The target was the DUF1311 domain-containing protein from Boseongicola sp.

Target sequence: MRFLLILALGFLSPFPVKADALLLEDFAVFQGVSDVSKNATGRAEIVACLQGTKTPRSCIGLLVRSCEDDAVACEAREASIWEHYGYDIYLALRRSLGGPDWIDEAHRRIGAEMVARCETASNEAVTSCQLREAAGRALDLRFALVAP

Starting antibody Fv, numbered sequentially along each chain: VH: EVKLHQSGAELVNPGASVKISCKAPGYVDVVDVIEWVKQRPGHGLEWIGEIIPLLGKTNYNEKFKDKATFTADTSSNTAYMQLSSLTSDDSAVYYCAKLEFQYWGQGTTVTVSS VL: DIELTQSPSSMYASLGERVTITCKASQDIKGFLNWFQQKPGKSPKTLIYHANILLDGVPSRFSGSGSGQDYSLIISSLEFEDMGIYYCLQQKRLPLTFGGGTKLELK

Modelled complex:
Amino acid sequence: MRFLLILALGFLSPFPVKADALLLEDFAVFQGVSDVSKNATGRAEIVACLQGTKTPRSCIGLLVRSCEDDAVACEAREASIWEHYGYDIYLALRRSLGGPDWIDEAHRRIGAEMVARCETASNEAVTSCQLREAAGRALDLRFALVAP
Amino acid sequence: EVKLHQSGAELVNPGASVKISCKAPGYVDVVDVIEWVKQRPGHGLEWIGEIIPLLGKTNYNEKFKDKATFTADTSSNTAYMQLSSLTSDDSAVYYCAKLEFQYWGQGTTVTVSS
Amino acid sequence: DIELTQSPSSMYASLGERVTITCKASQDIKGFLNWFQQKPGKSPKTLIYHANILLDGVPSRFSGSGSGQDYSLIISSLEFEDMGIYYCLQQKRLPLTFGGGTKLELK
């Protein structure tokens, strides 16, 4: 199942991504995060969850489940943590592969598609979509990074 | 501010080996990459290579692949660089860095006696 | 290997002047460029990450710009503490490479 998902995300981008799309994706990753130190504790909790489980998707919503704010704020905060984590995994993965252009192009394209899906979601809160998409992407990247 | 702590200065004989440590406060994750950099007086900065400590994955600058060996001990949050077959050209300050060079160690001076 | 050419190699400037240091890459590095300051006897200090992102604790008089092959570090109003050597680094492709440095001296 995850092998097919990785193939769909990582290897099937036949078209180059525009430079503007890279800047948009970088902006989207950092959008809504103003204090990295506030997110450091939450990220450490997510990482600990991932290191202690055989079912990484069970860690999605970890911080939301213990959050005392309203649902929108809780989801947005956790989504931002997953986006930043996913971006750091992407940087490590691209380095492990030597920095080929195709991985940067795929990252931009997939990021733009994630944003577009959440902007057009009619049956789901935008923040719920963002959390699901950001966490899913981060987990796909993490699987690719840790694979032999 | 988060800083990396490196081992102290080394005075060594030609042909010997030296092992430099780089300790990060905190935990290690699959995204943590430790970079190693050489600086000789008047020669600027040279990238030696990097390691992902949790995975043991390494990338070496081809120029240094027969000179440097990276290891890590994740239980102590410490990365190591061993320099072998030392010559006078290896006399330099060596830095470790983390998070895409956002955080630097204080440097380790290696002096190879003539 | 991606070569980085910094200009100028050295310069003198007065307090309060606007200073611009450039870094030209031998190929498109897509914004994967950092700027560092190094004072005598000290380790490098990162100023700018990913071409234009200012690190926490770096004075707001520092800024970065550029894309493709051409990048600049800008000090809007030079202060005494800004003396030192400035380096760029590309992180687009391995091996990672540094620029040759720009020595900034006060008049």

All structures and binding outcomes described here were predictions from a modeled interface, and none was measured.

## Design 1

Mutating heavy-chain Val30 to Ile left predicted stability unchanged from the start, and Val was kept. Val lay against target Leu145 and Val146, and the longer Ile also reached target Arg142. Elsewhere, light-chain Gln91 gained a hydrogen bond to target Arg95, while light-chain Arg93 lost its salt bridge to target Asp101.

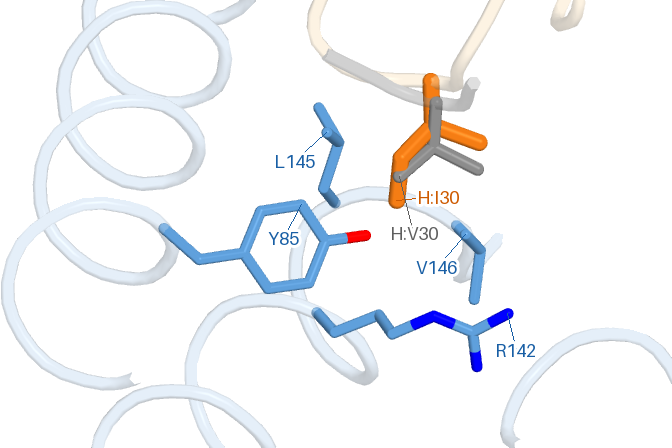
Heavy-chain Val30 (gray) to Ile (orange), with target Tyr85, Arg142, Leu145 and Val146 (blue). Throughout, dashed lines are the polar contacts of just the one model drawn; the discussion ignores those that don't recur across predictions.

## Design 2

Heavy-chain Val31 to Asn with light-chain Lys92 to Tyr came out behind the start in the prediction, and both were dropped. Asn still touched target Ile89, though a polar amide is a less natural partner for it. Tyr rested against target Arg94 but gave up the lysine's salt bridges to target Asp101 and Asp104 and its hydrogen bond to the Gly99 backbone. The binding pose also moved, and neither mutation could be blamed alone.

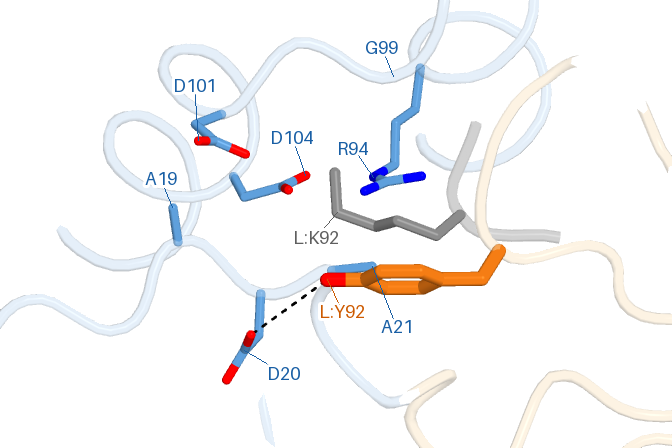
Light-chain Lys92 to Tyr, with target Arg94, Gly99, Asp101 and Asp104.

## Design 3

Heavy-chain Tyr27 to Leu and Val33 to Ile were together predicted to stabilize the complex, and both were carried forward. Position 27 had no stable target contact with either side chain. Ile33 reached target Ala92, which Val had not, and light-chain Gln91 gained a hydrogen bond to target Arg95. The added nonpolar contact may have helped, but the mutations were not tested separately.

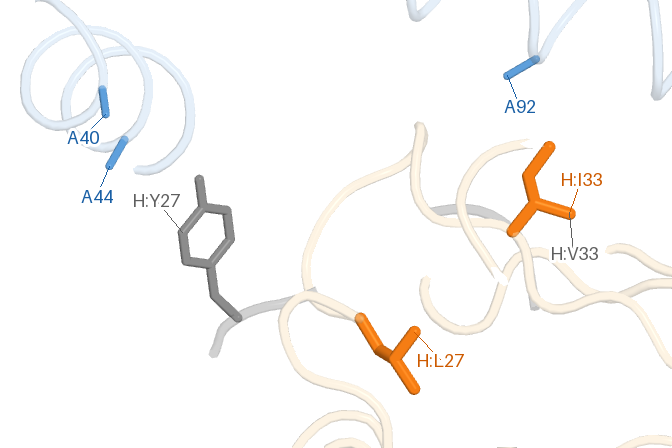
Heavy-chain Tyr27 to Leu and Val33 to Ile, with target Ala40, Ala44 and Ala92.

## Design 4

Combining heavy-chain Ile52 to Asp with light-chain Leu94 to Val was predicted to destabilize the complex relative to design 3, so neither was kept. Ile52 had grazed target Leu145, whereas Asp found no lasting partner. Val94 stayed against target Gly98 and added a hydrogen bond between their backbones. An unpaired charge near a nonpolar surface was one possible cost.

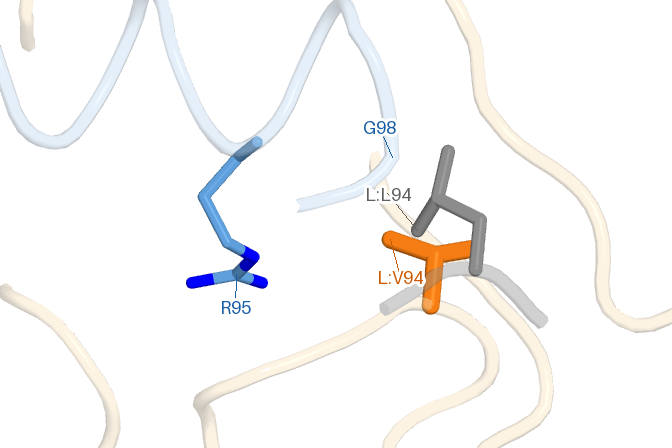
Light-chain Leu94 to Val, with target Arg95 and Gly98.

## Design 5

Heavy-chain Val28 to Thr came out ahead in the prediction and gave the best design so far. Both residues hydrogen-bonded to target Gln51 through the backbone, and the new hydroxyl had no target partner. The pose shifted, but the contacts did not explain the gain.

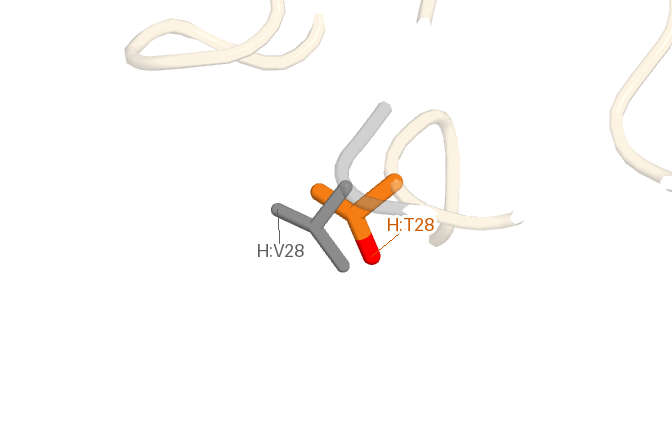
Heavy-chain Val28 to Thr, with no target residue near enough to be drawn.

## Design 6

Heavy-chain Glu50 to Met was predicted to stabilize the complex further and was retained. A salt bridge to target Arg95 gave way to packing against the same residue. As the pose adjusted, heavy-chain Asn59 gained a hydrogen bond to the target Ser96 backbone, and heavy-chain Val30 lost contact with target Arg142. Since heavy-chain Glu35 and Glu100 also paired with Arg95, a flexible nonpolar neighbor may have suited it better than another acid.

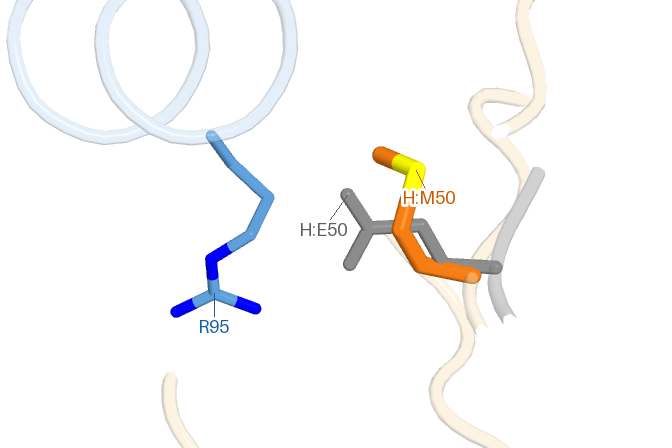
Heavy-chain Glu50 to Met, with target Arg95.

## Design 7

Light-chain Arg93 to Lys and Leu96 to Ala came out level with design 6 in the prediction and were not adopted. Lys93 lost the salt bridge to target Asp101, and the short Ala96 no longer reached target Arg95. Neither contact appeared essential.

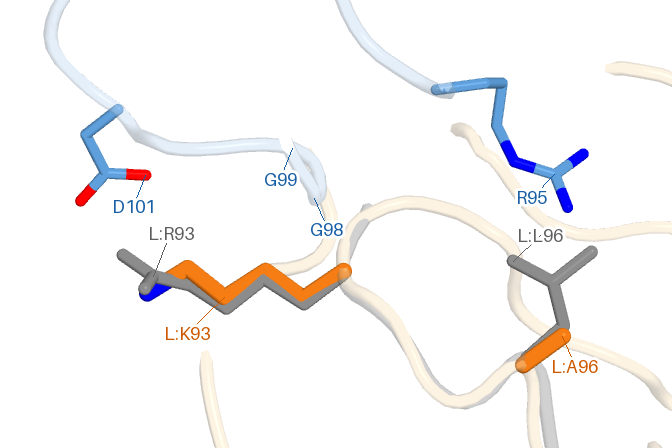
Light-chain Arg93 to Lys and Leu96 to Ala, with target Arg95, Gly98, Gly99 and Asp101.

## Design 8

Heavy-chain Ile52 to Leu made no clear difference to the prediction, so Ile stayed. Ile had only brushed target Leu145, and Leu made similarly faint contact with target Ala92, Ser96 and Leu145. Both isomers seemed to be tolerated at the margin of the interface.

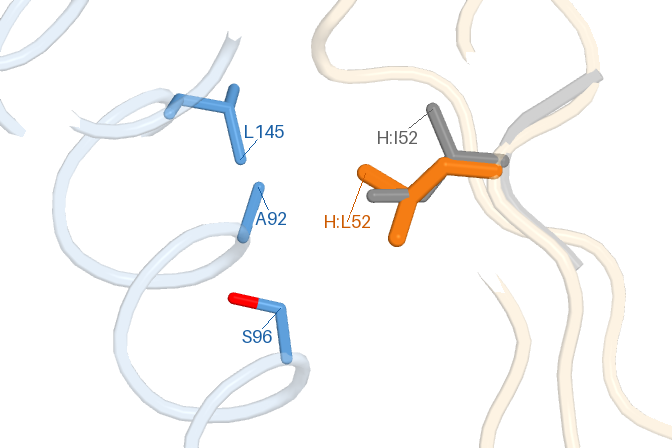
Heavy-chain Ile52 to Leu, with target Ala92, Ser96 and Leu145.

## Design 9

With light-chain Lys92 to Leu, predicted stability held steady, and the mutation was set aside. Leu kept the backbone hydrogen bond to target Arg94 but lost the bonds to target Gly99, Asp101 and Asp104. It also removed a positive charge close to Arg94, and light-chain Arg93 picked up a hydrogen bond to the Gly99 backbone. These effects may have offset one another.

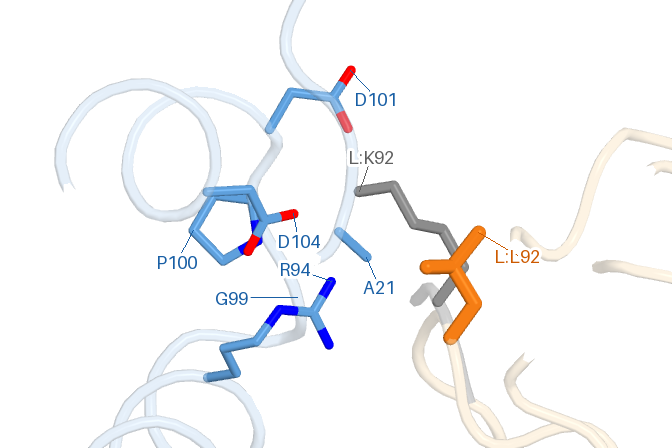
Light-chain Lys92 to Leu, with target Arg94, Gly99, Asp101 and Asp104.

## Design 10

Light-chain His50 to Tyr was predicted to be neutral and was not kept. His had both touched and hydrogen-bonded to target Tyr87. The larger ring preserved the hydrogen bond and leaned instead on target Leu23 and Leu91, apparently an even exchange.

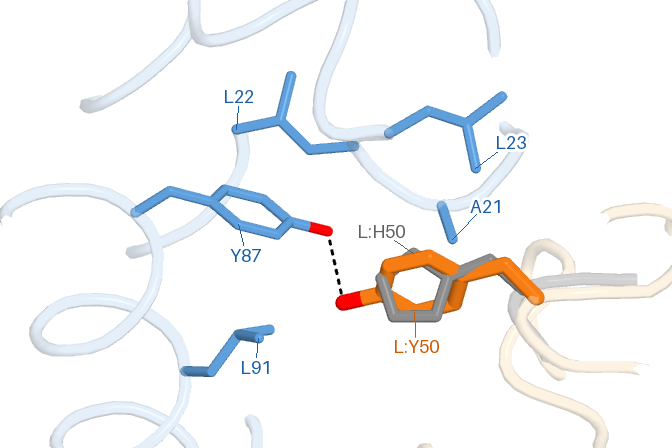
Light-chain His50 to Tyr, with target Leu23, Tyr87 and Leu91.

## Design 11

Heavy-chain Asp29 to Leu was predicted to destabilize the complex severely and was discarded. Asp had sat against target Val47 and Tyr85 and hydrogen-bonded to the tyrosine, whereas Leu only skimmed Val47. The pose moved, and heavy-chain Thr28, Val30 and Lys57 lost contacts with target Gln51, Leu145 and Ala147, respectively. The short, polar Asp probably helped hold this loop in place.

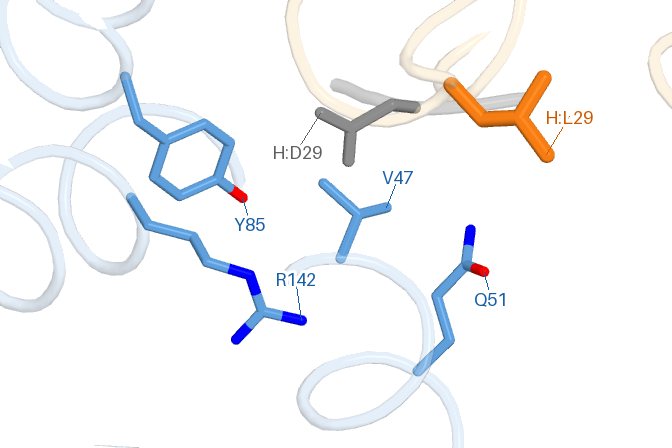
Heavy-chain Asp29 to Leu, with target Val47, Gln51, Tyr85 and Arg142.

## Design 12

Heavy-chain Asp29 to Met with light-chain Lys92 to Tyr came out far behind in the prediction, and design 6 stood. Met touched target Val47 but lost both the packing and the hydrogen bond with Tyr85. Tyr92 kept only its backbone hydrogen bond to target Arg94. Design 11 suggested that removing Asp29 could account for much of the loss, although Tyr92 may have contributed.

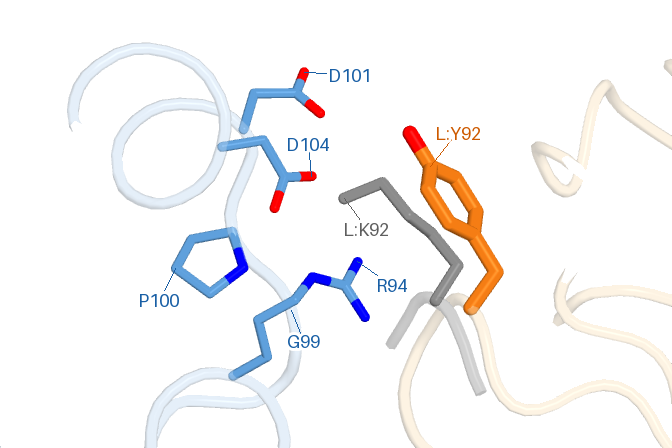
Light-chain Lys92 to Tyr, with target Arg94, Gly99, Asp101 and Asp104.

## Design 13

Light-chain Phe32 to Asp and Tyr49 to Trp left the prediction about where it was, and neither was retained. Asp32 replaced packing on target Arg94 with a salt bridge, while light-chain Lys92 lost its backbone bond to that arginine. In the framework, Trp49 made a new contact with target Val29, and light-chain Ile53 and Leu55 met target Phe30. The wider footprint brought no net predicted benefit.

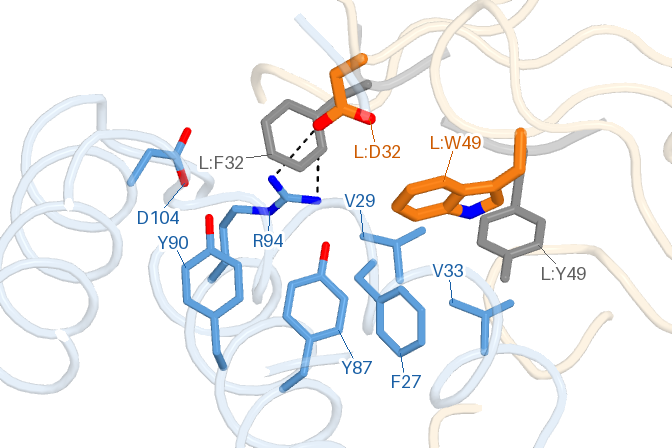
Light-chain Phe32 to Asp and Tyr49 to Trp, with target Phe27, Val29, Tyr90 and Arg94.

## Design 14

Heavy-chain Leu55 to Ile with light-chain Arg93 to Lys roughly tied the best design so far in the prediction and was not adopted. Ile covered target Leu145 and Val146 as Leu had. Lys again failed to keep the salt bridge to target Asp101, supporting the view that this bridge was dispensable.

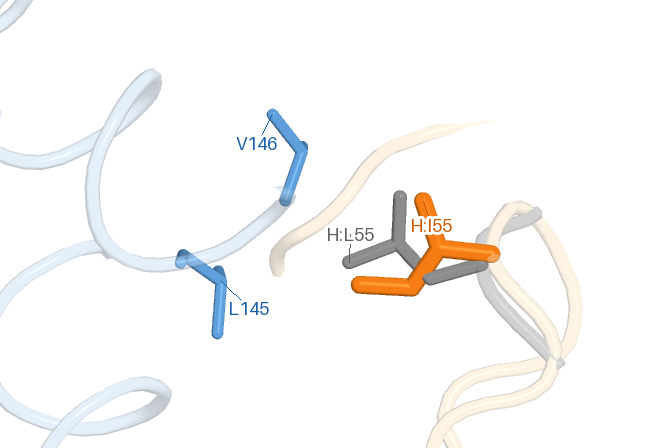
Heavy-chain Leu55 to Ile, with target Leu145 and Val146.

## Design 15

On its own, heavy-chain Leu55 to Ile had no appreciable predicted effect, and Leu remained. Contact with target Leu145 and Val146 persisted, suggesting that this nonpolar patch accepted either branching pattern.

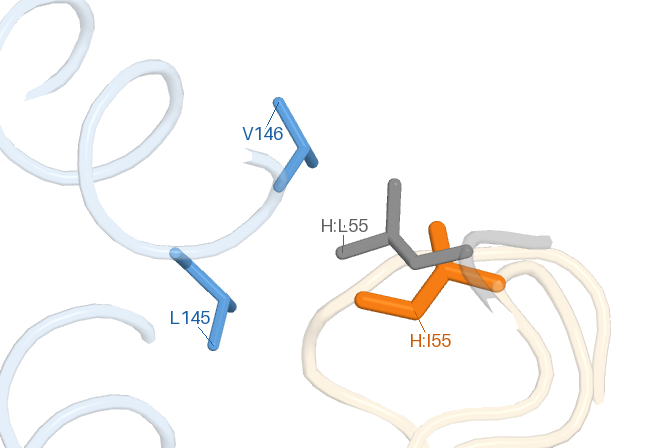
Heavy-chain Leu55 to Ile, beside target Leu145 and Val146.

## Design 16

Reverting heavy-chain Thr28 to Val came out even in the prediction, and Thr was kept. The backbone hydrogen bond to target Gln51 survived. The advantage of Thr in design 5 was thus no longer evident with heavy-chain Met50 present, for reasons the contacts did not reveal.

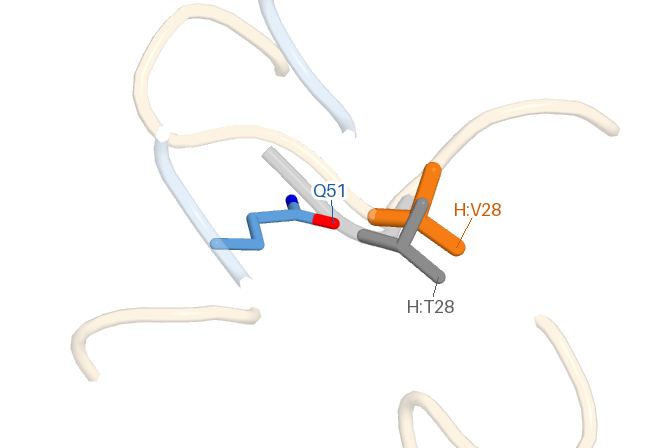
Heavy-chain Thr28 to Val, with target Gln51.

## Design 17

Heavy-chain Val31 to Ile was predicted neither to stabilize nor to destabilize the complex and was not carried forward. Both residues nestled against target Tyr85, Asp88 and Ile89, and heavy-chain Val30 regained contact with target Arg142. Val appeared already large enough for this site.

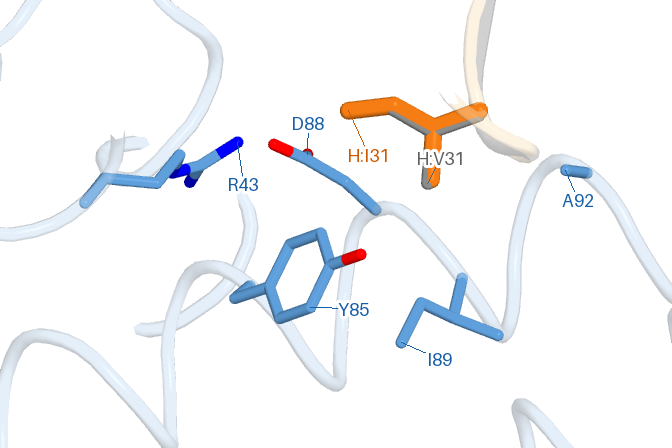
Heavy-chain Val31 to Ile, with target Tyr85, Asp88 and Ile89.

## Final design and target preferences

Design 6 was the best overall and came out far ahead of the start in the prediction. It carried heavy-chain Tyr27 to Leu, Val28 to Thr, Val33 to Ile and Glu50 to Met, with the light chain unchanged.

Final sequences: VH: EVKLHQSGAELVNPGASVKISCKAPGLTDVVDIIEWVKQRPGHGLEWIGMIIPLLGKTNYNEKFKDKATFTADTSSNTAYMQLSSLTSDDSAVYYCAKLEFQYWGQGTTVTVSS VL: DIELTQSPSSMYASLGERVTITCKASQDIKGFLNWFQQKPGKSPKTLIYHANILLDGVPSRFSGSGSGQDYSLIISSLEFEDMGIYYCLQQKRLPLTFGGGTKLELK

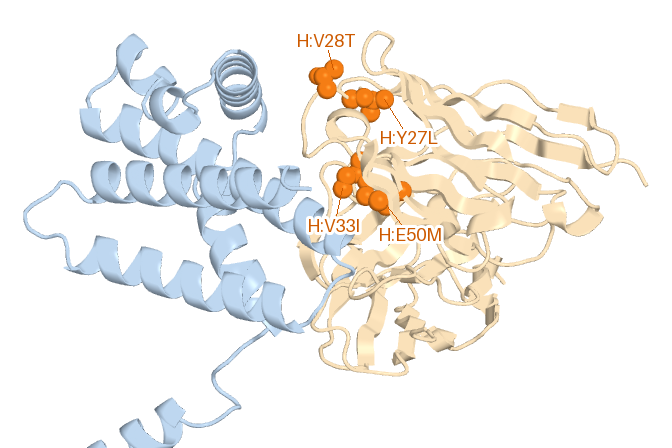
The whole final complex, with the target in pale blue, the binder in pale orange and the mutated side chains as orange spheres.

The predictions most clearly favored Asp at heavy-chain position 29, hydrogen-bonded to target Tyr85. Around target Arg95 they favored mixed chemistry, with heavy-chain Glu35 and Glu100 supplying charge and Met50 supplying packing. Heavy-chain Ile33 also lay against target Ala92 and Arg95, although its benefit was never separated from that of Leu27. Branched nonpolar residues suited heavy-chain positions 30 and 55, facing target Leu145 and Val146, and position 31, facing target Ile89. Switching any of these to Ile added nothing.

The light chain met target Tyr87, Arg94 and the stretch from Gly98 to Asp104 and appeared more permissive. Its position 50 accepted His or Tyr, and the salt bridges from positions 92 and 93 could each be given up without a clear predicted cost.

Above all, the predictions argued against replacing heavy-chain Asp29 with a nonpolar residue. They also cautioned against heavy-chain Asn31 and Asp52 and light-chain Tyr92 and Val94, though each was tried only alongside another mutation. Overall, they favored preserving the polar contact with target Tyr85 and combining charge with packing around target Arg95 over simply enlarging the interface.